# Antibody Fv variants against a DUF4160 domain-containing protein

The target is a DUF4160 domain-containing protein: MPTIRGFEKKKGFRFFFTSHDRGEEPHIHAEGSGGIMKVLLKDLSVEYSRGLTYSEERKILEIVERNRGFFIEEWRKFFKEK

The starting Fv, with its heavy chain (HC) and light chain (LC) each numbered sequentially: VH: EVQLVESGGGLVKPGGSLKLSCTASGFPIGGSIMSWVRQTPEKRLEWVAFIVVRLDMTYYPDTVKGRFTISRDNAENTLYLQMSSLKSEDTAIYYCARTGGSGLQYWGLGTTLTVSS VL: DIQMTQSPSSLSASLGGRVTITCKASQDIYYLLAWYQHKPGKGPRLLIHYTDKLAPGIPSRFSGSGSGRDYSFSISNLEPEDVATYYCLQDLPGRSFGAGTKLELK

The two are predicted to dock like this:
């Protein structure tokens, strides 16, 4: 079973990554309203998005942009990257 | 092959306006993160705008915020930089660039803006 | 606003040699640090991103390292085509470049 590192909801969205993400480019998943989005932390590119409105995607990206350093730190702690 | 070709540079008086264009080939800009970066006469590089094109989310440094506007036309595969209230310190070579992975992986050759009386 | 202090401003080295350039950020930039090569009449060229990842097509004689606020870039086995100006870029909001390092060969 994958281990999930989840974060307190922000504006109705749940942010997380999982143990299955080991070795990938640093990223964050966001879910809410029955949809999900994956954002790369290195450059803010959206790797995929499904089931989210344009407005929801914009809100998620704004949150990721403002919390980029924090998510990178948490990624590196979770995967024990130095 | 990815190419970025800037155009529209020239000589403008202080307080004037100018619109730069960047035509992209080899990829659709609609799915890209695009930037404008300038090189000053002192050879310093300065970021001036970036856009997450799909989501129309734009970002600017304080030095140009309110004066410069990044935009695009996806059908023409073209990025724009509308500049107004130009100052002598805006004199630079302006580059169009695309993010690839992380960092600005693809750059054009630049177009020159000179702001002088 | 994040200040990037790049050192040295210029350097001269011999063919086959090694040089190291540093950038120090005014605050933590979380490995979001890239290195660019710029030659007159051409667009800048990405060499390294995310501190130590080579861009596609860049030879392994280019390398990067660092964490927190302190980052380094090295070129080993210097070749004539390495004559250029090199810049670091931090990629957090408010993106900023170092002032550049002009590399010349003796």
């Amino acid at each position: 079973m994958p281990t999930i590192r989840g974060f307190e909801k922000k504006k109705g969205f749940r942010f997380f990554f999982t143990s299955h993400d080991r070795g990938e480019e640093p990223h964050i998943h966001a879910e809410g309203s029955g949809g999900i989005m994956k954002v790369l932390l290195k450059d803010l590119s959206v790797e995929y998005s499904r089931g989210l409105t344009y407005s929801e995607e914009r809100k998620i990206l704004e949150i990721v942009e403002r919390n980029r350093g924090f998510f990178i730190e948490e990624w590196r702690k979770f995967f024990k990257e130095k | 092959e990815v190419q970025l070709v800037e155009s529209g540079g020239g000589l403008v008086k202080p307080g004037g306006s100018l619109k730069l264009s960047c035509t992209a080939s080899g990829f659709p800009i609609g799915g890209s993160i695009m930037s404008w970066v300038r090189q000053t006469p002192e050879k310093r590089l300065e970021w001036v705008a970036f856009i997450v094109v799909r989501l129309d989310m734009t970002y600017y440094p304080d030095t140009v915020k309110g004066r410069f506007t990044i935009s695009r036309d996806n059908a023409e595969n073209t990025l724009y930089l509308q500049m107004s209230s130009l100052k002598s310190e805006d004199t630079a070579i302006y580059y169009c660039a695309r993010t690839g992975g992380s960092g600005l992986q693809y750059w054009g050759l630049g177009t020159t803006l000179t702001v002088s009386s | 606003d994040i200040q990037m202090t790049q050192s040295p401003s210029s350097l001269s080295a011999s063919l086959g040699g090694r040089v190291t350039i540093t950038c120090k950020a005014s605050q933590d930039i979380y490995y979001l640090l890239a290195w660019y090569q710029h030659k007159p009449g051409k667009g800048p060229r990405l060499l390294i991103h995310y501190t130590d990842k080579l861009a596609p097509g860049i030879p392994s004689r280019f390398s990067g390292s660092g964490s927190g606020r302190d980052y380094s870039f090295s070129i080993s086995n210097l070749e004539p085509e390495d004559v250029a100006t090199y810049y670091c870029l931090q990629d957090l909001p408010g993106r900023s470049f170092g002032a550049g390092t002009k590399l010349e060969l003796k």

All structures and binding effects described here are computed, and none has been measured.

## The LC face around target Lys42 and Arg76

If LC Leu32→Glu, Tyr50→Met and Arg95→His are engineered into this binder, the target is predicted to find it a far looser partner. In the starting design, Leu32 (CDR1) packs against target Lys42, Arg68 and Ile72, Tyr50 (CDR2) against Lys42, and Arg95 (CDR3) lies near the like-charged Arg68. The variant has no reliable pose, so the cause is unresolved.

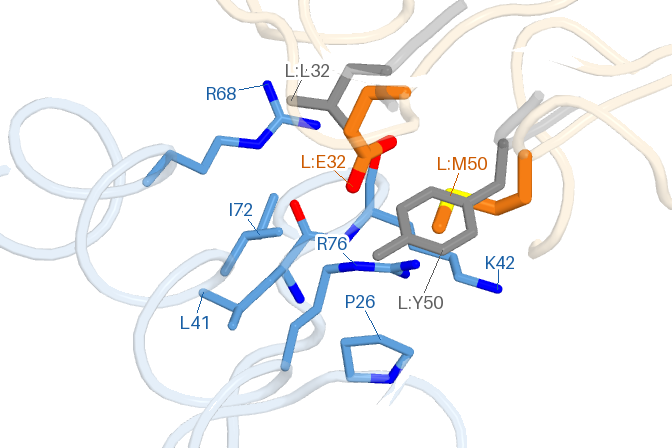
LC Leu32→Glu and Tyr50→Met are overlaid on the earlier pose near target Lys42, Arg68 and Ile72, with old side chains gray, new ones orange and target residues blue. Dashes in these pictures mark polar contacts in a single prediction; only those that persist from model to model count as bonds in the text.

The predicted binding verdict for LC Tyr31→Phe, Leu32→Tyr and Tyr50→Met is much worsened. Tyr31, which rests on target Arg76, loses its hydroxyl, and position 32 grows bulkier. Crowding is possible, but no dependable pose is available to show it.

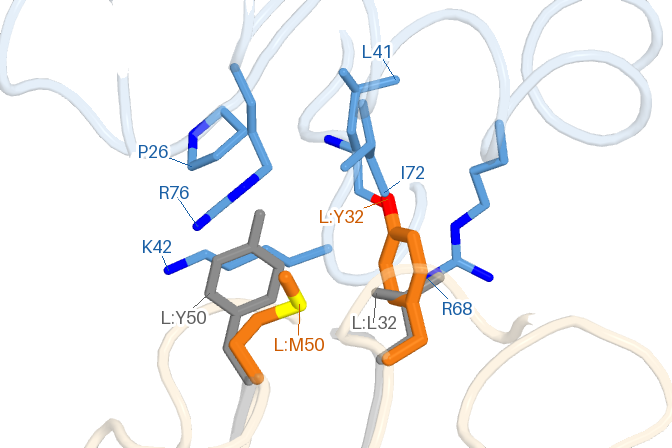
LC Leu32→Tyr and Tyr50→Met are overlaid on the earlier pose near target Lys42, Arg68 and Ile72.

The LC Tyr30→Phe and Tyr31→Val mutations sharply reduce predicted affinity. The original tyrosines cover target Gly69, Glu73 and Arg76 along one helix. Losing a ring and both hydroxyls may suit this charged surface poorly, although the variant's placement is uncertain.

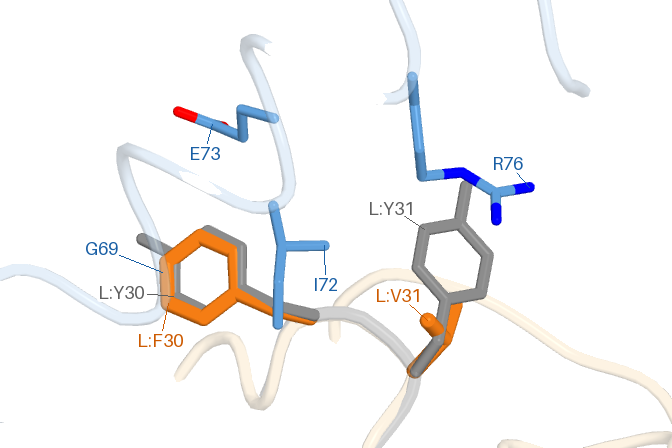
LC Tyr30→Phe and Tyr31→Val are overlaid on the earlier pose near target Gly69, Glu73 and Arg76.

With HC Ser102→Arg and LC Tyr31→Phe and Leu32→Gln, the target is expected to find the binder a much looser partner. The pose shifts: Phe31 lies on target Glu81 instead of Arg76, and Gln32 leaves Arg68 and Ile72. HC Arg102 only grazes target Lys42, against which the serine packed, perhaps because like charges repel.

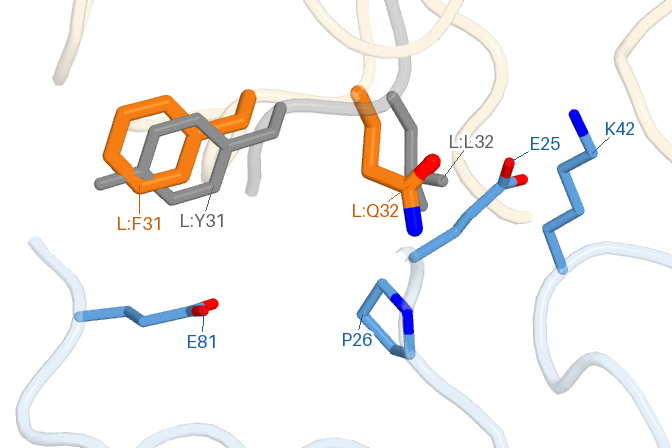
LC Leu32→Gln and Tyr31→Phe are shown near target Glu25, Pro26, Lys42 and Glu81, with the old binder overlaid on the new pose.

## HC CDR2 and the CDR3 loops

For HC Leu55→Phe with LC Tyr31→Val, the computed verdict is much worsened binding. Leu55, in CDR2, packs among target Tyr54, Glu57, Arg58 and Leu61. Without a credible pose for the variant, neither mutation can be singled out.

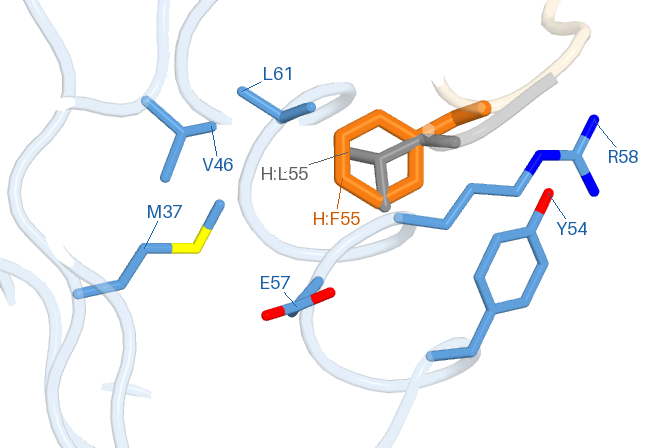
HC Leu55→Phe is shown near target Tyr54, Glu57, Arg58 and Leu61.

The HC Gly101→Ser, HC Ser102→Ala and LC Leu32→Ile mutations reduce modelled affinity. Ser101 gains a backbone hydrogen bond to target Lys42, but Ala102, Ile32 and the unchanged LC Tyr50 all cease packing on that lysine. The lost packing plausibly outweighs the new bond.

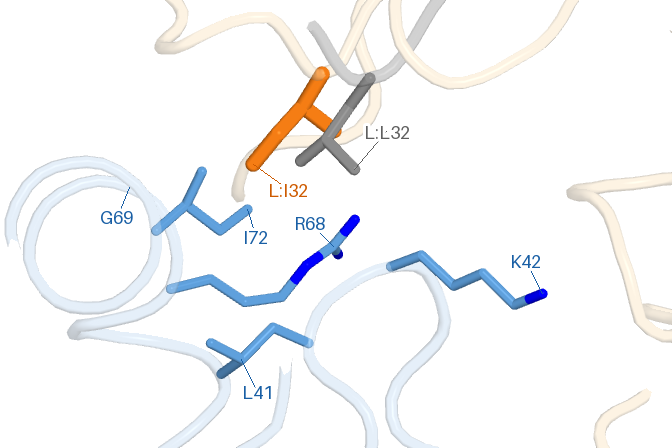
LC Leu32→Ile is shown near target Lys42, Arg68 and Ile72.

If HC Leu55→Tyr, HC Gly101→Ser and LC Asp91→Thr are introduced, the target is predicted to find a tighter partner. Tyr55 keeps the leucine's packing and backbone hydrogen bonds and adds a hydrogen bond to target Glu57, a natural partner for a hydroxyl. Ser101 again bonds to Lys42. Thr91 gives up the salt bridge to target Arg68 but retains the backbone hydrogen bond. The new bonds may explain the gain, and all three mutations enter the working design.

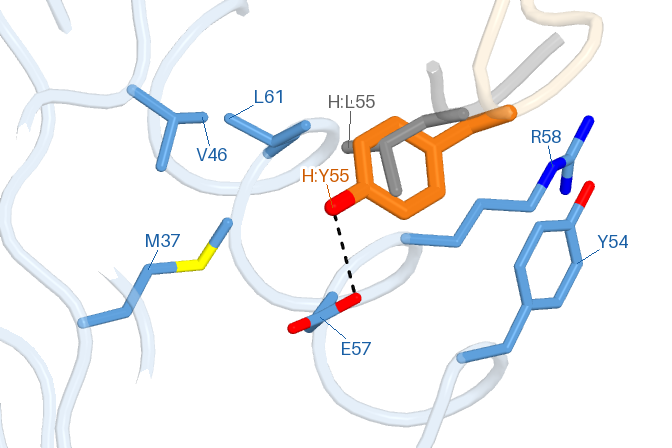
HC Leu55→Tyr is shown near target Tyr54, Glu57, Arg58 and Leu61.

## LC CDR1 along the target's Arg68–Arg76 helix

The predicted verdict for LC Tyr30→His and Tyr50→Leu is improved binding. His30 loses the tyrosine's contact with target Ile72 but stays on Gly69 and Glu73, adding a hydrogen bond to the latter. Tyr50, which in the working design touches target Pro26 and bonds to Arg76, gives way to a leucine packed against Pro26, Lys42 and Ile72. Leucine appears to suit these nonpolar surfaces, including the lysine's hydrocarbon stem. Both mutations are carried forward.

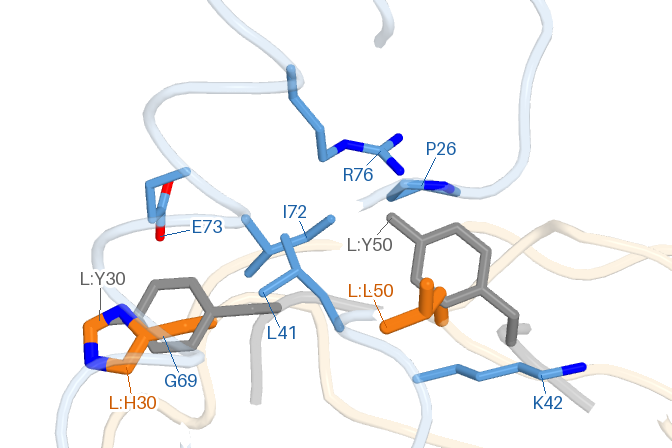
LC Tyr50→Leu and Tyr30→His are shown near target Pro26, Lys42, Ile72 and Glu73.

The LC Tyr31→Asp and Leu92→Gln mutations lower predicted affinity. Asp31 forms salt bridges with target Arg76 and Lys82 but abandons the ring's packing on Ile72, Glu73 and Arg76. Gln92 bonds to the target backbone around Arg68, which the leucine only brushed, while LC Pro93 leaves target Glu65. The polar gains may not repay the lost packing and the cost of shedding water.

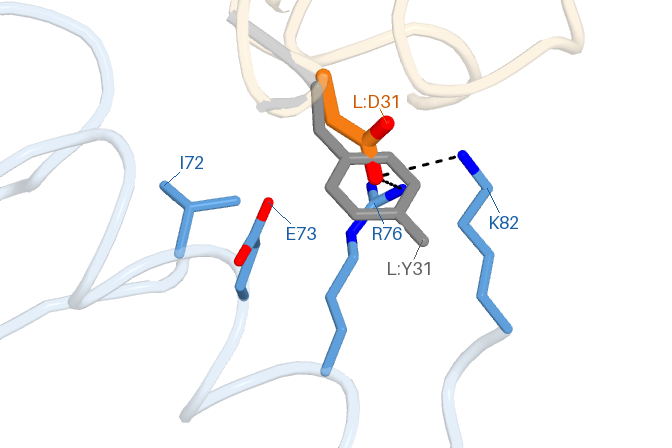
LC Tyr31→Asp is shown near target Ile72, Glu73, Arg76 and Lys82.

Given HC Val52→Ile and LC Tyr31→Asp, the target is expected to find the binder a far looser partner. Ile52 reaches target Leu44, where the valine had no stable contact. Asp31 pairs with target Arg76 but leaves Ile72 and Glu73, and the hydrogen bond from LC His30 to Glu73 disappears. Once more, a salt bridge seems a poor exchange for the ring.

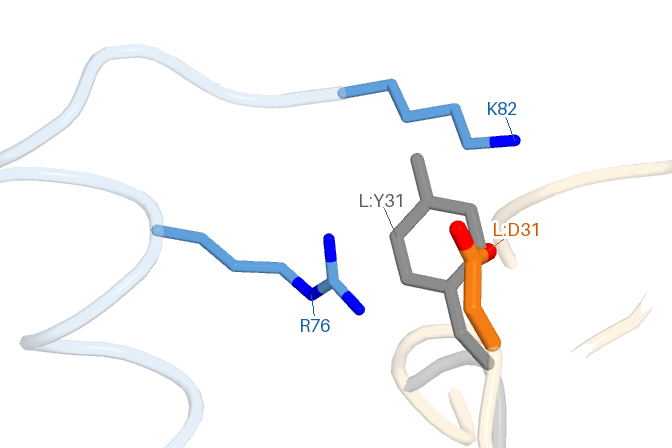
LC Tyr31→Asp is shown near target Arg76 and Lys82, with the old binder overlaid on the new pose.

For HC Arg54→Lys with LC Tyr31→Asp and Leu92→Gln, the modelled verdict is worsened binding. The LC pair makes the same contacts as before, while Lys54 loses the arginine's salt bridge to target Glu57. Since that pair also fares worse without Lys54, the lysine need not be responsible.

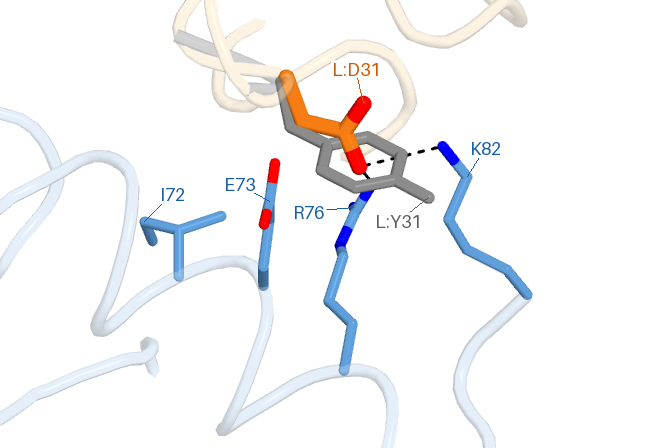
LC Tyr31→Asp is shown near target Ile72, Glu73, Arg76 and Lys82.

## The CDR2 loops and their neighbors

The HC Arg54→Lys and Leu104→Arg mutations enhance predicted affinity. Here Lys54 preserves the salt bridge to target Glu57 and adds a backbone hydrogen bond to target Tyr54. Position 104, in CDR3, has no lasting target contact with either side chain, so the contacts do not explain any part it plays. Both mutations join the working design.

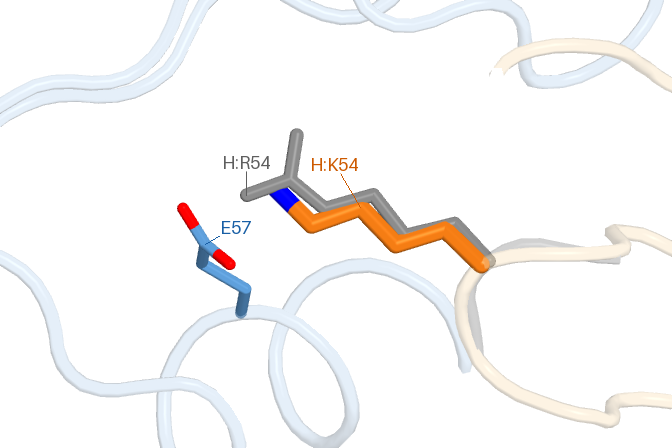
HC Arg54→Lys is shown beside target Glu57.

If LC Asp28→Asn and Lys53→Arg are added, the target is predicted to find an essentially unchanged partner. Asn28 removes a negative charge near target Glu73. Arg53 keeps the lysine's packing on target Pro26 and salt bridge to Glu81, and bonds to the Glu24 backbone. These seemingly favorable changes bring no clear gain and are not retained.

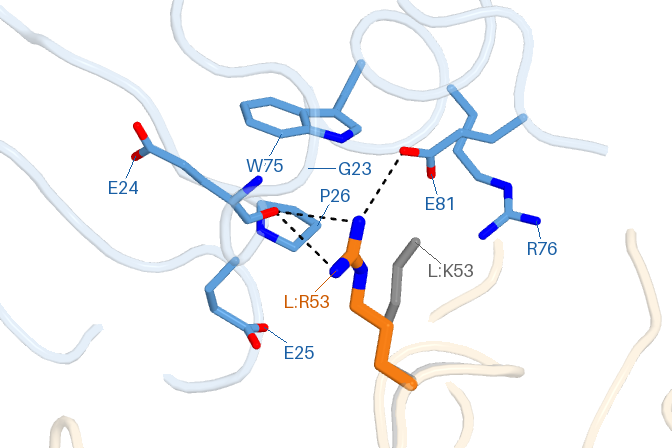
LC Lys53→Arg is shown near target Glu24, Pro26, Arg76 and Glu81.

The computed verdict for HC Tyr55→Glu and LC Tyr31→Leu is much worsened binding. The variant removes a well-packed ring from each chain and could place a negative charge beside target Glu57. No reliable pose emerges to distinguish these effects.

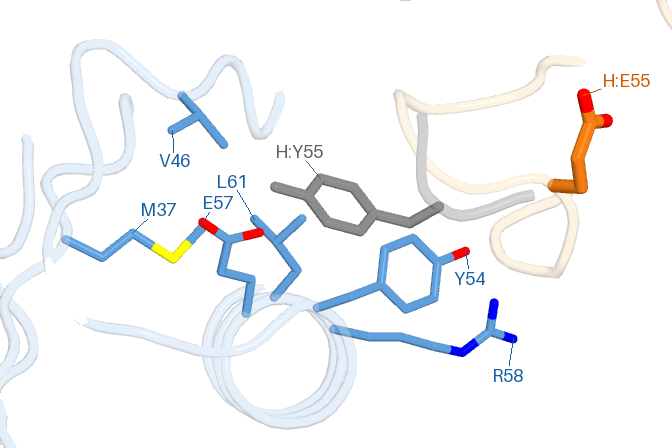
HC Tyr55→Glu is overlaid on the earlier pose near target Tyr54, Glu57, Arg58 and Leu61.

The HC Tyr55→Phe and Asp56→Thr mutations are about neutral for predicted affinity. Phe55 retains the packing but loses hydrogen bonds to target Glu57 and Tyr54, while position 56 remains marginal to the interface. This suggests that the hydroxyl is dispensable here, and that LC Tyr31→Val may account for the earlier Phe55 result. The working design stays as it is.

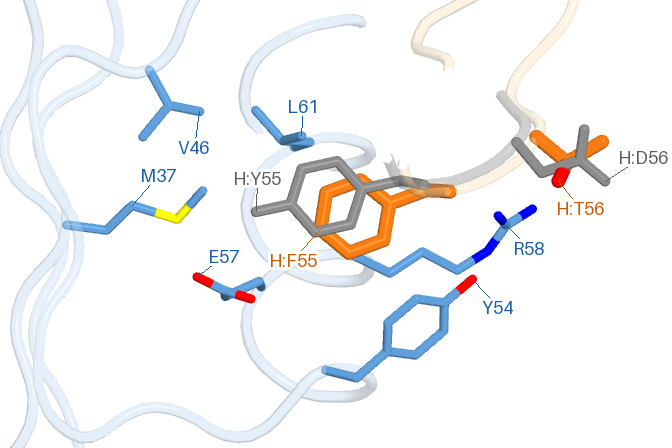
HC Tyr55→Phe and Asp56→Thr are shown near target Tyr54, Glu57, Arg58 and Leu61.

With LC Asp28→Ser and Leu50→Lys, the target is expected to find a much looser partner. Ser28 removes the charge near target Glu73, while Lys50 puts a positive charge where leucine packed against target Pro26, Lys42 and Ile72. The lysine is the likelier culprit, though the pose is too uncertain to confirm this.

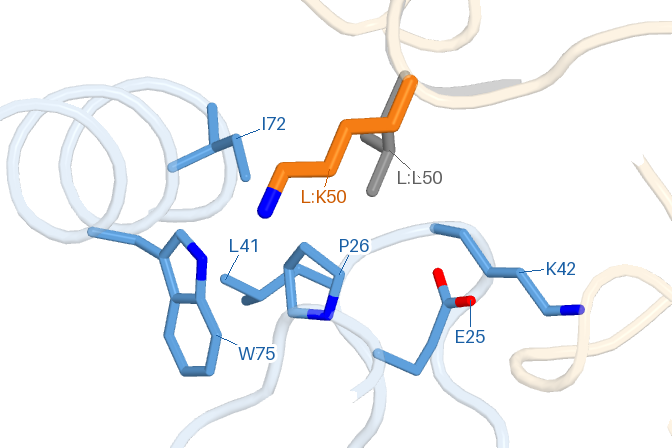
LC Leu50→Lys is overlaid on the earlier pose near target Pro26, Lys42 and Ile72.

For HC Tyr59→Ser and LC Leu32→Phe, the predicted verdict is worsened binding. Ser59 loses the tyrosine's packing on target Glu65. Phe32 extends beyond target Arg68 to Leu41, Lys42 and Ile72, but LC Leu50 loses Ile72, so the larger ring may partly displace its neighbor. Neither mutation is kept.

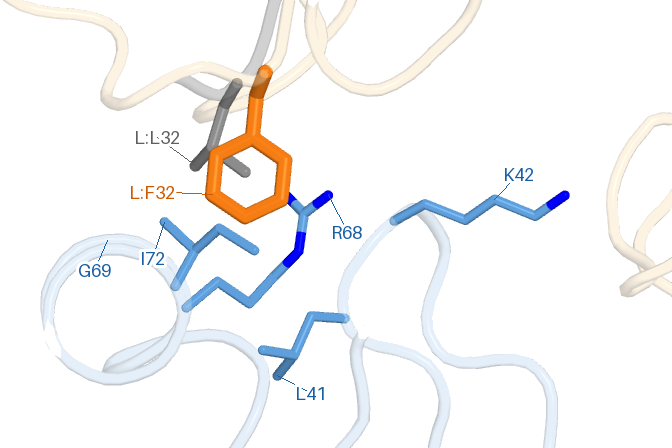
LC Leu32→Phe is shown near target Leu41, Lys42, Arg68 and Ile72.

## The assembled interface

The best design carries HC Arg54→Lys, Leu55→Tyr, Gly101→Ser and Leu104→Arg, with LC Tyr30→His, Tyr50→Leu and Asp91→Thr. It is predicted to bind far better than the starting design, with a confidently modelled interface.

Its sequence is: VH: EVQLVESGGGLVKPGGSLKLSCTASGFPIGGSIMSWVRQTPEKRLEWVAFIVVKYDMTYYPDTVKGRFTISRDNAENTLYLQMSSLKSEDTAIYYCARTGSSGRQYWGLGTTLTVSS VL: DIQMTQSPSSLSASLGGRVTITCKASQDIHYLLAWYQHKPGKGPRLLIHLTDKLAPGIPSRFSGSGSGRDYSFSISNLEPEDVATYYCLQTLPGRSFGAGTKLELK

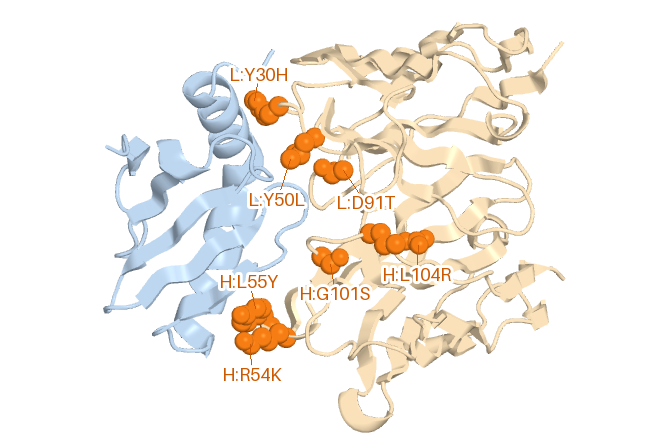
The final complex is shown with the target pale blue, the binder pale orange and side chains that differ from the start as orange spheres.

## What the target wants from a binder

On the target helix from Tyr54 to Glu65, the predictions favor an aromatic ring at HC 55, a positive side chain at HC 54 facing Glu57, and packing from HC Met57 and Tyr59. HC Ser101 supplies backbone hydrogen bonds to the target's Lys42–Ser45 loop.

On the LC, they favor His30 bonded to target Glu73, Tyr31 across Ile72, Glu73 and Arg76, Leu32 and Thr91 at Arg68, and Leu50 against Pro26, Lys42 and Ile72.

Replacing LC Tyr31 or Leu32 is best avoided, since every such variant is predicted to bind less well, even with new salt bridges. The predictions also disfavor variants with a charge at HC 55 or LC 50, or serine at HC 59. Because mutations always come in combination, these preferences for individual positions remain inferences.